Client: A tryptophan on a strand stands out at this site on the putative cysteine protease YraA. How does the starting nanobody meet it?

The target is: MPSIDNAKIVIVATDGFEQSELTTPQKQLAEAGATVHVASPDGSNIKGWDKDHWGDETKADLKIEDIDVATYDAMVLPGGQINPDVLRADADVVQKIKDFAATGKTLAAICHAPWLLIEADLVRGKRLTSYNSIRTDLKNAGAEVVDEEVAQDGNLITSRNPGDLDAFCKTIVEAVSASRDKAAA

The starting binder is: EVQVVESGGGLVQPGGSLRLSCAASGFAAGGFITLIGWYRQAPGNQHERVAIIGRSGRAYYPDSVKGRFTISRDNAKNTGYLQMNSLKSEDTAVYYCATLVFEKGGPLREYWGQGTQVTVSS

Backbone model:
């Protein structure tokens, strides 16, 4: 697997993120060489959600509003039923996702997180996947919805559920590595 | 300040039905309920979760009540409901409504009602 030494990656989440969908990318992307930051709405630590109860607390590094989109090589949006549902209702968060997408750099979303892509108007004409229960939402928003472990359409990477996490992270590493090779040339 | 009030408890015979209501009020501007949950506690036991429902209407139930209890919500009224059918004596408990609330600029917060007694007895 290619190295992404010195890459910067931001994970954007609030309380109620699907536990493994934040912690696995945090671990695997860091093992691949990236500096991984967690951004939360007010910069405070956030708790994961595990099925029907609170999970573990995760340290936040910065506020979402303080993300300087020019300095990150990727943005990762974990799912959970609560986290993206809350974030999609915050127009400032949606705007930050739009600002990041405009850079053309890797934007990755898993599970229910593609709800955020809908709010940011980033799915029309795109080939993507998601958690199964929101696929009609994406289709109605204009996406070409597939049921695949990973779907990649340009800079957009999507996956379905925690079972896809290894492939999700591998694809992010490959996309970030390729993007950095072009910039260095 | 968010306040949660349950109603609809009472005494019912085995096999009977009850419908509990959970009304929430006092939200800050832009606040909303993300989850509504019903919990119950019999004397000497810890709280047992009997239903939860998200804003989209997706619900979860433990096996002890699946098929007998139905949770629903009216998002416009900030109200949740628990329809309890085929009640058994082991369903006797104080039933609590808990809400998980978003208010901009802060963490998600839980708000609990005072509880309503359900007694299943002949």
């Amino acid at each position: 697997m290619p190295s992404i030494d010195n890459a910067k990656i931001v994970i954007v989440a609030t309380d109620g993120f699907e536990q493994s969908e934040l912690t696995t990318p945090q671990k695997q992307l860091a093992e691949a060489g990236a500096t991984v930051h967690v951004a939360s709405p007010d910069g405070s630590n956030i708790k994961g959600w595990d099925k029907d109860h609170w999970g573990d607390e995760t340290k936040a590094d910065l506020k979402i509003e303080d993300i300087d989109v020019a300095t990150y090589d990727a943005m990762v949006l974990p799912g959970g039923q609560i986290n993206p549902d809350v974030l999609r209702a915050d127009a400032d968060v949606v705007q930050k996702i739009k600002d990041f997408a405009a850079t053309g750099k890797t934007l990755a979303a898993i599970c229910h997180a593609p709800w955020l892509l809908i709010e940011a108007d980033l799915v029309r004409g795109k080939r993507l996947t998601s958690y199964n229960s929101i696929r009609t939402d994406l289709k109605n928003a204009g996406a070409e919805v597939v049921d695949e472990e990973v779907a990649q359409d340009g800079n957009l990477i999507t996956s379905r559920n925690p079972g896809d996490l290894d492939a999700f992270c591998k694809t992010i590493v490959e996309a970030v590595s390729a993007s950095r090779d072009k910039a260095a040339a | 300040e968010v306040q949660v009030v349950e109603s609809g408890g009472g005494l019912v015979q085995p096999g009977g039905s009850l419908r509990l209501s959970c009304a929430a009020s006092g939200f800050a501007a832009g606040g909303f309920i993300t989850l509504i949950g019903w919990y119950r506690q019999a004397p000497g036991n810890q709280h047992e979760r009997v239903a939860i429902i998200g804003r989209s209407g997706r619900a979860y139930y433990p096996d002890s009540v699946k098929g007998r209890f139905t949770i629903s919500r009216d998002n416009a009224k900030n109200t949740g409901y628990l329809q309890m059918n085929s009640l058994k004596s082991e369903d006797t408990a104080v039933y609590y409504c808990a809400t998980l609330v978003f208010e901009k600029g802060g963490p998600l917060r839980e708000y609990w009602g005072q509880g309503t007694q359900v007694t299943v007895s002949s």

Consultant: Binder Leu35 rests against that residue, target Trp49, and against target Ile82. Binder Arg49, Arg55 and Lys104 form salt bridges with target Asp52, Asp85 and Asp92, respectively. All structures and binding changes here are computed rather than measured.

Client: With that design as the template, what does E110Y do? Binder Glu110, in CDR3, only grazes target Trp54.

Consultant: The candidate is predicted to bind worse, so the template stays. No reliable pose emerges, leaving no contacts to explain the loss.

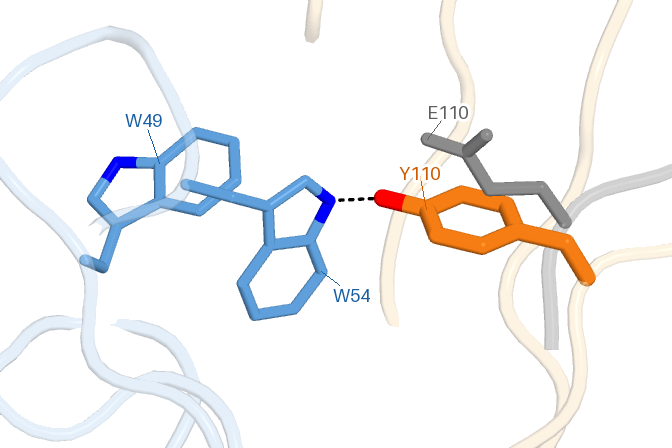
E110Y near target Trp49 and Trp54, with the old side chain gray, the new one orange and target residues blue. The close-ups each come from a single predicted structure, whose polar contacts are dashed; the text follows the consensus of the predictions, so the two can differ.

Client: What about L35F+R58E+L108A? Binder Leu35 touches target Trp49 and Ile82, binder Arg58 skims target Gln81, His112 and Tyr131, and binder Leu108 meets target Asp15 and Val86.

Consultant: Computed binding goes down sharply, and the pose is uncertain. A rigid ring at 35 or lost bulk at 108 could be responsible, but the replacements cannot be separated.

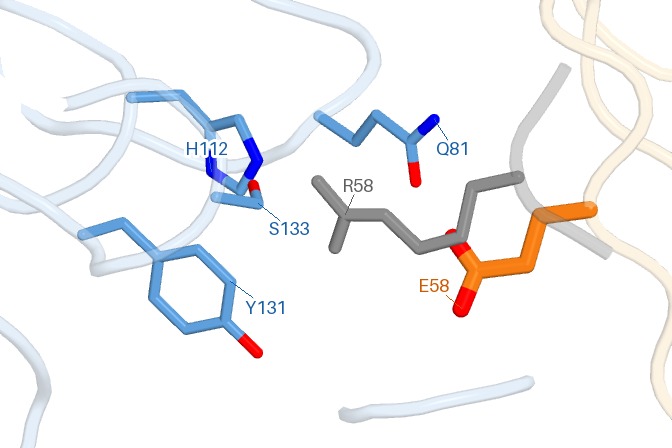
R58E with target Gln81, His112, Tyr131 and Ser133.

Client: And L35Y+R58E, starting from those same Leu35 and Arg58 contacts?

Consultant: This pair is predicted to bind better and becomes the template. Binder Tyr35 keeps leucine's contacts and hydrogen-bonds to target Trp49 and Gln81. Binder Glu58 hydrogen-bonds to target His112 and Ser133 and lies against Tyr131. Both plausibly supply polar partners the site can use. Glutamate being tolerated also points to L35F or L108A in the previous loss.

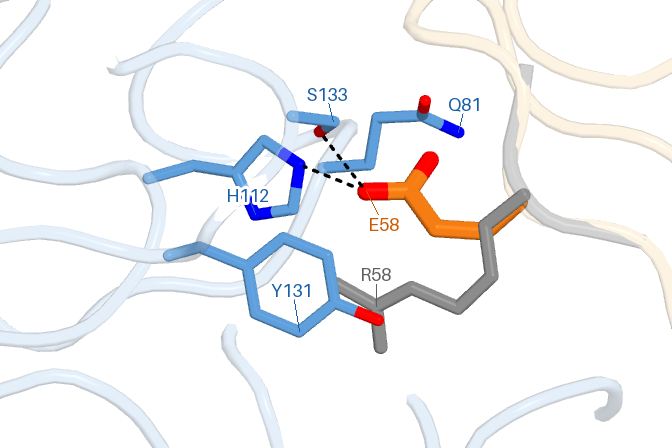
R58E, with the old binder laid onto the new pose, beside target Gln81, His112, Tyr131 and Ser133.

Client: In CDR2, binder Gly54 hardly reaches target Gln81. How does G54F fare?

Consultant: Computed binding goes up substantially, and the replacement joins the template. Binder Phe54 lies against target Trp49, Gln81 and Ile82, probably covering a largely nonpolar patch that glycine leaves open. Binder Tyr35 also trades its hydrogen bond to target Trp49 for one to target Trp54.

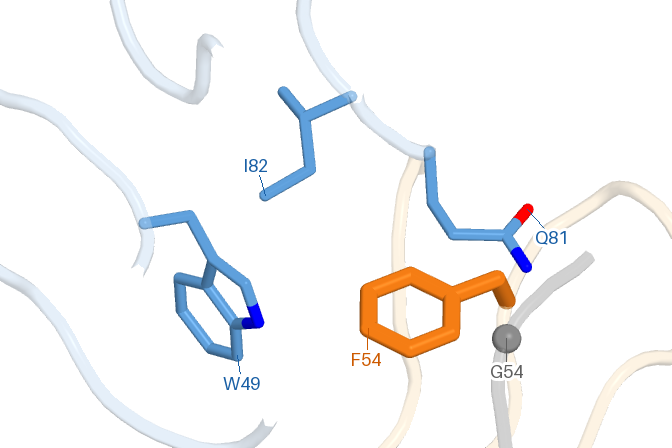
G54F with target Trp49, Gln81 and Ile82.

Client: What of T34W+L100M? Binder Thr34 and Leu100 both contact target Ile82, and the leucine also meets target Trp54.

Consultant: They are expected to hurt badly, so neither is kept. There is no dependable structure to inspect. Tryptophan may be too large here, though methionine could contribute.

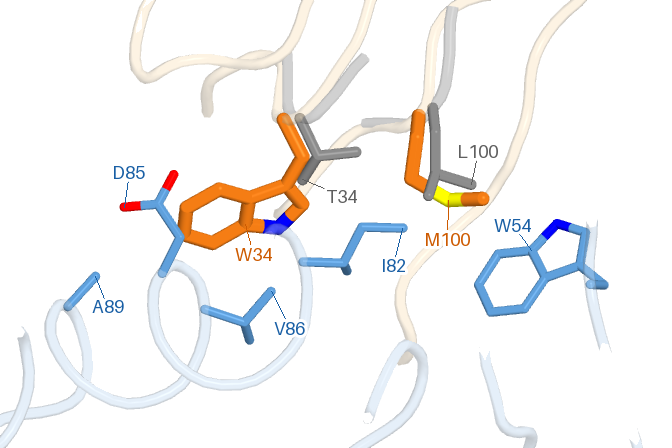
T34W+L100M with target Trp54, Ile82 and nearby helix residues.

Client: Take F32H+L100S+L108H. Binder Phe32 touches target Ala89, binder Leu100 touches target Trp54 and Ile82, and binder Leu108 touches target Asp15 and Val86.

Consultant: That candidate is predicted to bind far worse. Binder His32 only brushes target Asp85, binder Ser100 scarcely reaches target Trp54, and binder His108 shifts onto that tryptophan. Together, these polar replacements probably give up the hydrophobic cover over target Ile82, Val86 and Ala89.

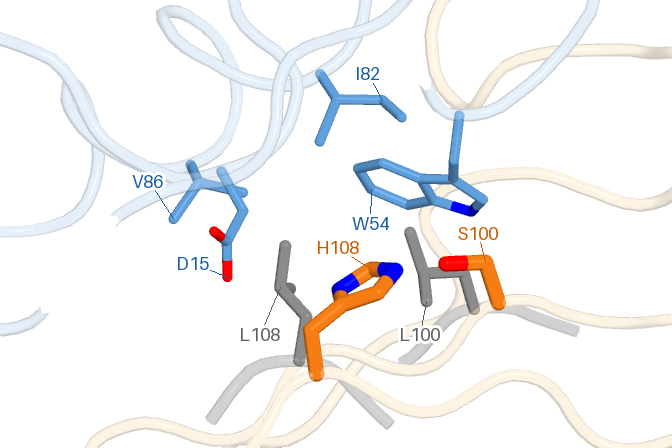
L100S+L108H with target Asp15, Trp54, Ile82 and Val86.

Client: How about F32I+Y35M? Binder Phe32 meets target Ala89, while binder Tyr35 contacts target Trp49 and Ile82 and hydrogen-bonds to Trp54.

Consultant: Computed binding drops steeply. Binder Ile32 hardly reaches target Ala89, and binder Met35 retains only target Trp49. Hydrophobicity alone seems insufficient, and the reach of the rings or the tyrosine hydroxyl may matter.

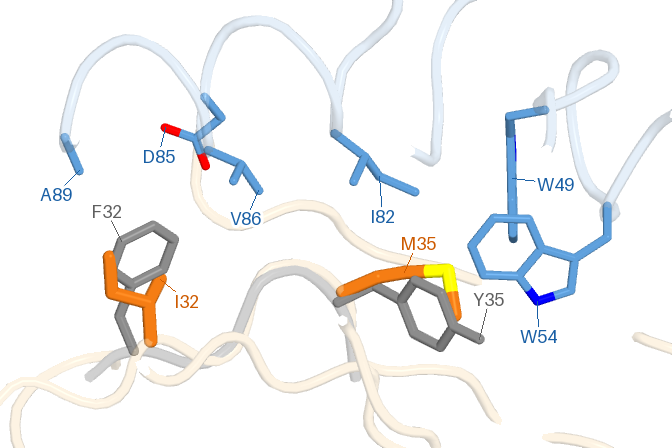
F32I+Y35M with target Trp49, Trp54, Ile82 and Ala89.

Client: And S56G+E58D? Binder Ser56 hydrogen-bonds to target Gln81 and touches Trp115. Binder Glu58 hydrogen-bonds to target Gln81, His112 and Ser133.

Consultant: Predicted binding is about the same, and the template stays. Binder Gly56 just skims target Trp115, while binder Asp58 still touches target Gln81 and bonds to Ser133. Binder Tyr35 loses its bond to target Trp54. Apparently some of these hydrogen bonds are dispensable, at least with an acid still at 58.

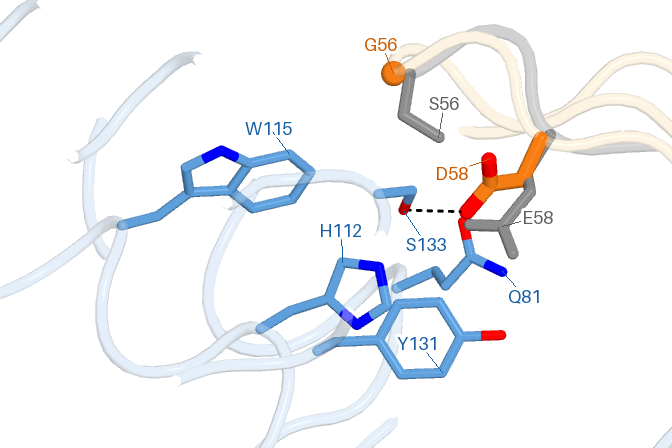
S56G+E58D with target Gln81, His112, Trp115 and Ser133.

Client: What happens with V101I+F102Y+G106K in CDR3? Binder Phe102 contacts target Val86, while binder Val101 and Gly106 have no lasting target contact.

Consultant: The combination is expected to help, and all three enter the template. Binder Tyr102 spans target Val86 and Ala89, while binder Ile101 and Lys106 find no regular partner. The broader helix contact is a plausible cause, but indirect effects on the loop are possible too.

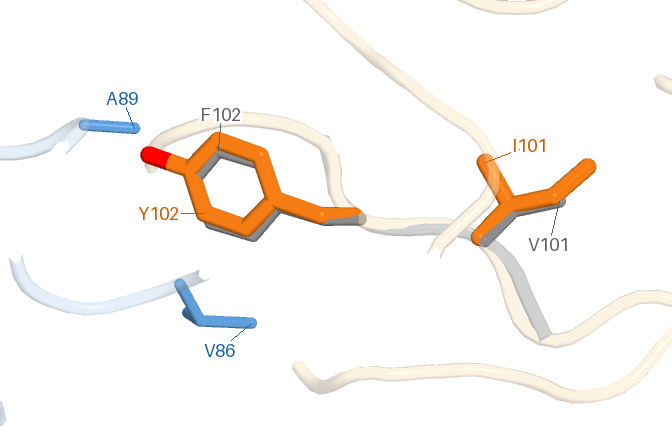
V101I+F102Y with target Val86 and Ala89.

Client: Binder Arg55 forms a salt bridge with target Asp85 but sits near the like charge of target Arg88. What does R55L do?

Consultant: On its own, it sends computed binding far down. Binder Leu55 makes only glancing contact with target Asp85. The salt bridge seems to be worth much more than any relief from repulsion.

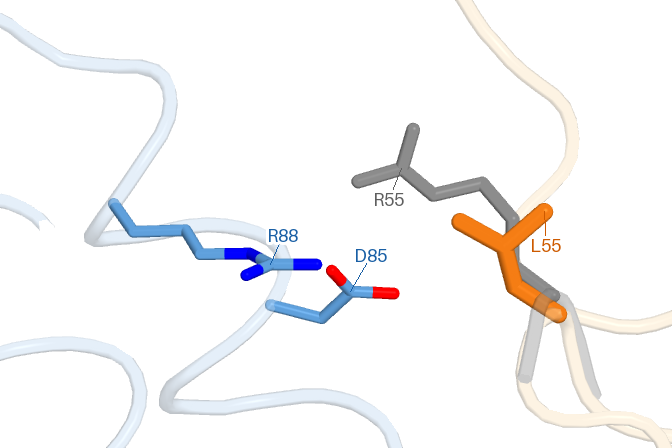
R55L with target Asp85 and Arg88.

Client: Consider Y35F+R55Y+E58Y. Binder Tyr35 hydrogen-bonds to target Trp54, binder Arg55 pairs with target Asp85, and binder Glu58 bonds to target Gln81, His112 and Ser133.

Consultant: It is predicted to bind much worse, with no trustworthy pose. Losing the charge at 55 would fit the leucine result, although removing the hydroxyl at 35 and the acid at 58 may add to the cost.

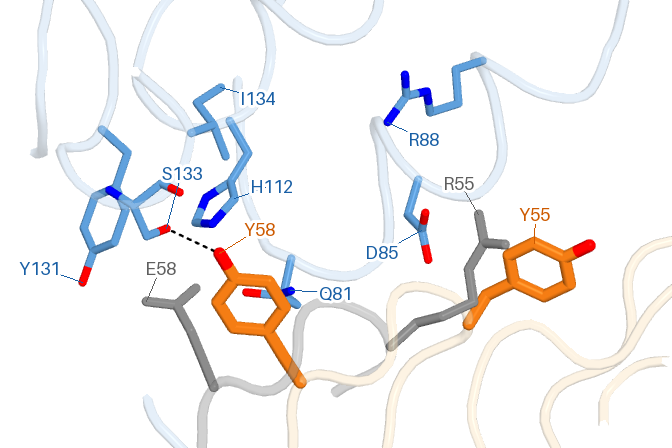
R55Y+E58Y with target Gln81, Asp85, Arg88, His112 and Ser133.

Client: What about Y35R+Y60R? Besides bonding to target Trp54, binder Tyr35 lies against target Trp49 and Ile82. Binder Tyr60 grazes target Gln81 and Tyr131.

Consultant: Computed binding goes down. Binder Arg35 keeps only target Trp49, and binder Arg60 brushes target Lys51, Asp52 and Tyr131. As with methionine, a flexible chain at 35 may cover target Ile82 poorly, though its effect is not isolated.

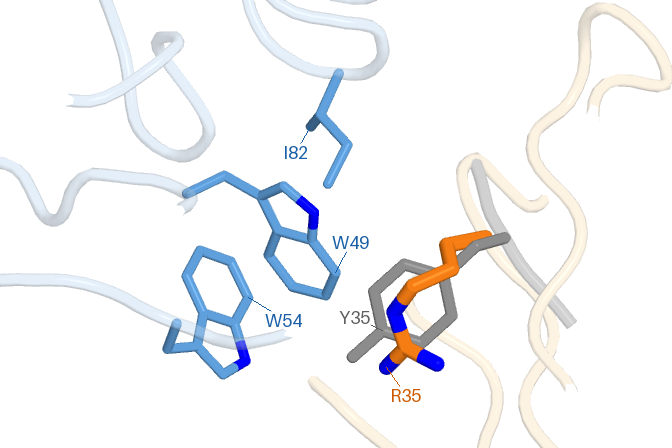
Y35R with target Trp49, Trp54 and Ile82.

Client: And F54T+R55T? Binder Phe54 covers target Trp49, Gln81 and Ile82, next to binder Arg55's bridge to target Asp85.

Consultant: The pair is expected to hurt greatly. The binder's placement is unresolved, but short, neutral threonines presumably replace neither the ring's surface nor the charge. Both positions also matter when changed singly.

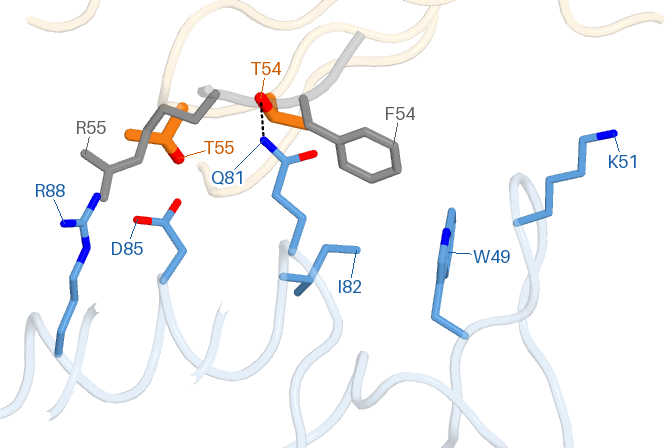
F54T+R55T with target Trp49, Gln81, Ile82 and Asp85.

Client: How does Y60H+Y102H compare? Binder Tyr60 lightly touches target Gln81 and Tyr131, and binder Tyr102 rests on target Val86 and Ala89.

Consultant: It is predicted to bind worse than the template. Binder His60 has no persistent contact, and binder His102 keeps target Val86 but loses Ala89. The smaller, more polar ring may suit that helix less well, though position 60 could share the blame.

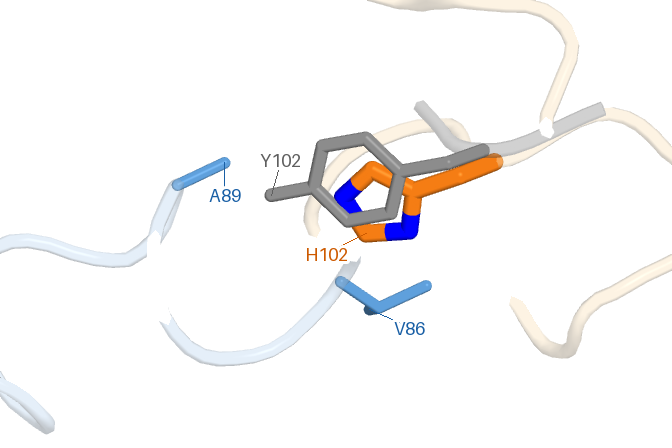
Y102H with target Val86 and Ala89.

Client: And Y60H+R109P? Binder Tyr60 has those same light contacts, and binder Arg109 has no regular target partner.

Consultant: Computed binding falls a long way. Neither new residue holds a target contact, so contacts do not explain it. Proline might distort CDR3, but Y60H never appears alone and its share is unknown.

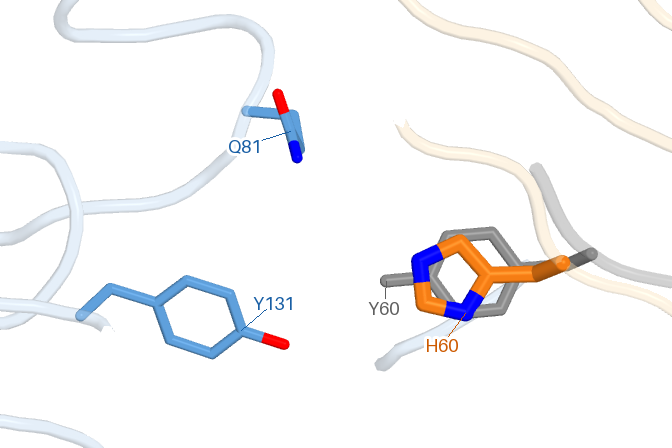
Y60H with target Gln81 and Tyr131.

Client: Which candidate ranks highest overall?

Consultant: The one carrying L35Y+G54F+R58E+V101I+F102Y+G106K. It is predicted to bind far better than the start, and its interface is modelled with confidence.

Its sequence is: EVQVVESGGGLVQPGGSLRLSCAASGFAAGGFITYIGWYRQAPGNQHERVAIIFRSGEAYYPDSVKGRFTISRDNAKNTGYLQMNSLKSEDTAVYYCATLIYEKGKPLREYWGQGTQVTVSS

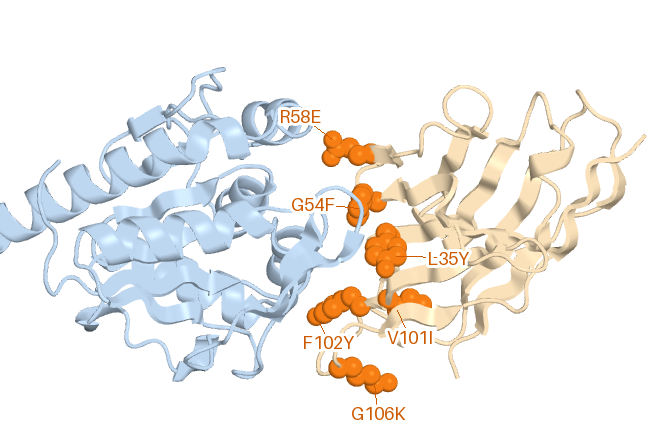
The whole final complex, with the target pale blue, the binder pale orange and side chains that differ from the start as orange spheres.

Client: So what does this target want from a binder?

Consultant: The predictions favor aromatic cover over target Trp49 and Ile82, from binder Phe54 and Tyr35, with the clearest evidence for Phe54. They also favor broad nonpolar contact along target Ile82, Val86 and Ala89, supplied by binder Phe32, Leu100, Tyr102 and Leu108, although those positions change only in combinations.

Around that core, they favor binder Arg55 opposite target Asp85, and an acid at binder position 58 facing target Gln81 and Ser133. Binder Arg49 keeps its salt bridge to target Asp52 but is never varied.

The predictions argue against removing the charge at binder position 55 or the ring at 54. Less directly, they argue against replacing its Tyr35, putting small or polar residues in place of the hydrophobic contacts, or introducing tryptophan at 34 or proline at 109. Even a marginal contact deserves care, since tyrosine in place of binder Glu110 is enough to lower computed binding.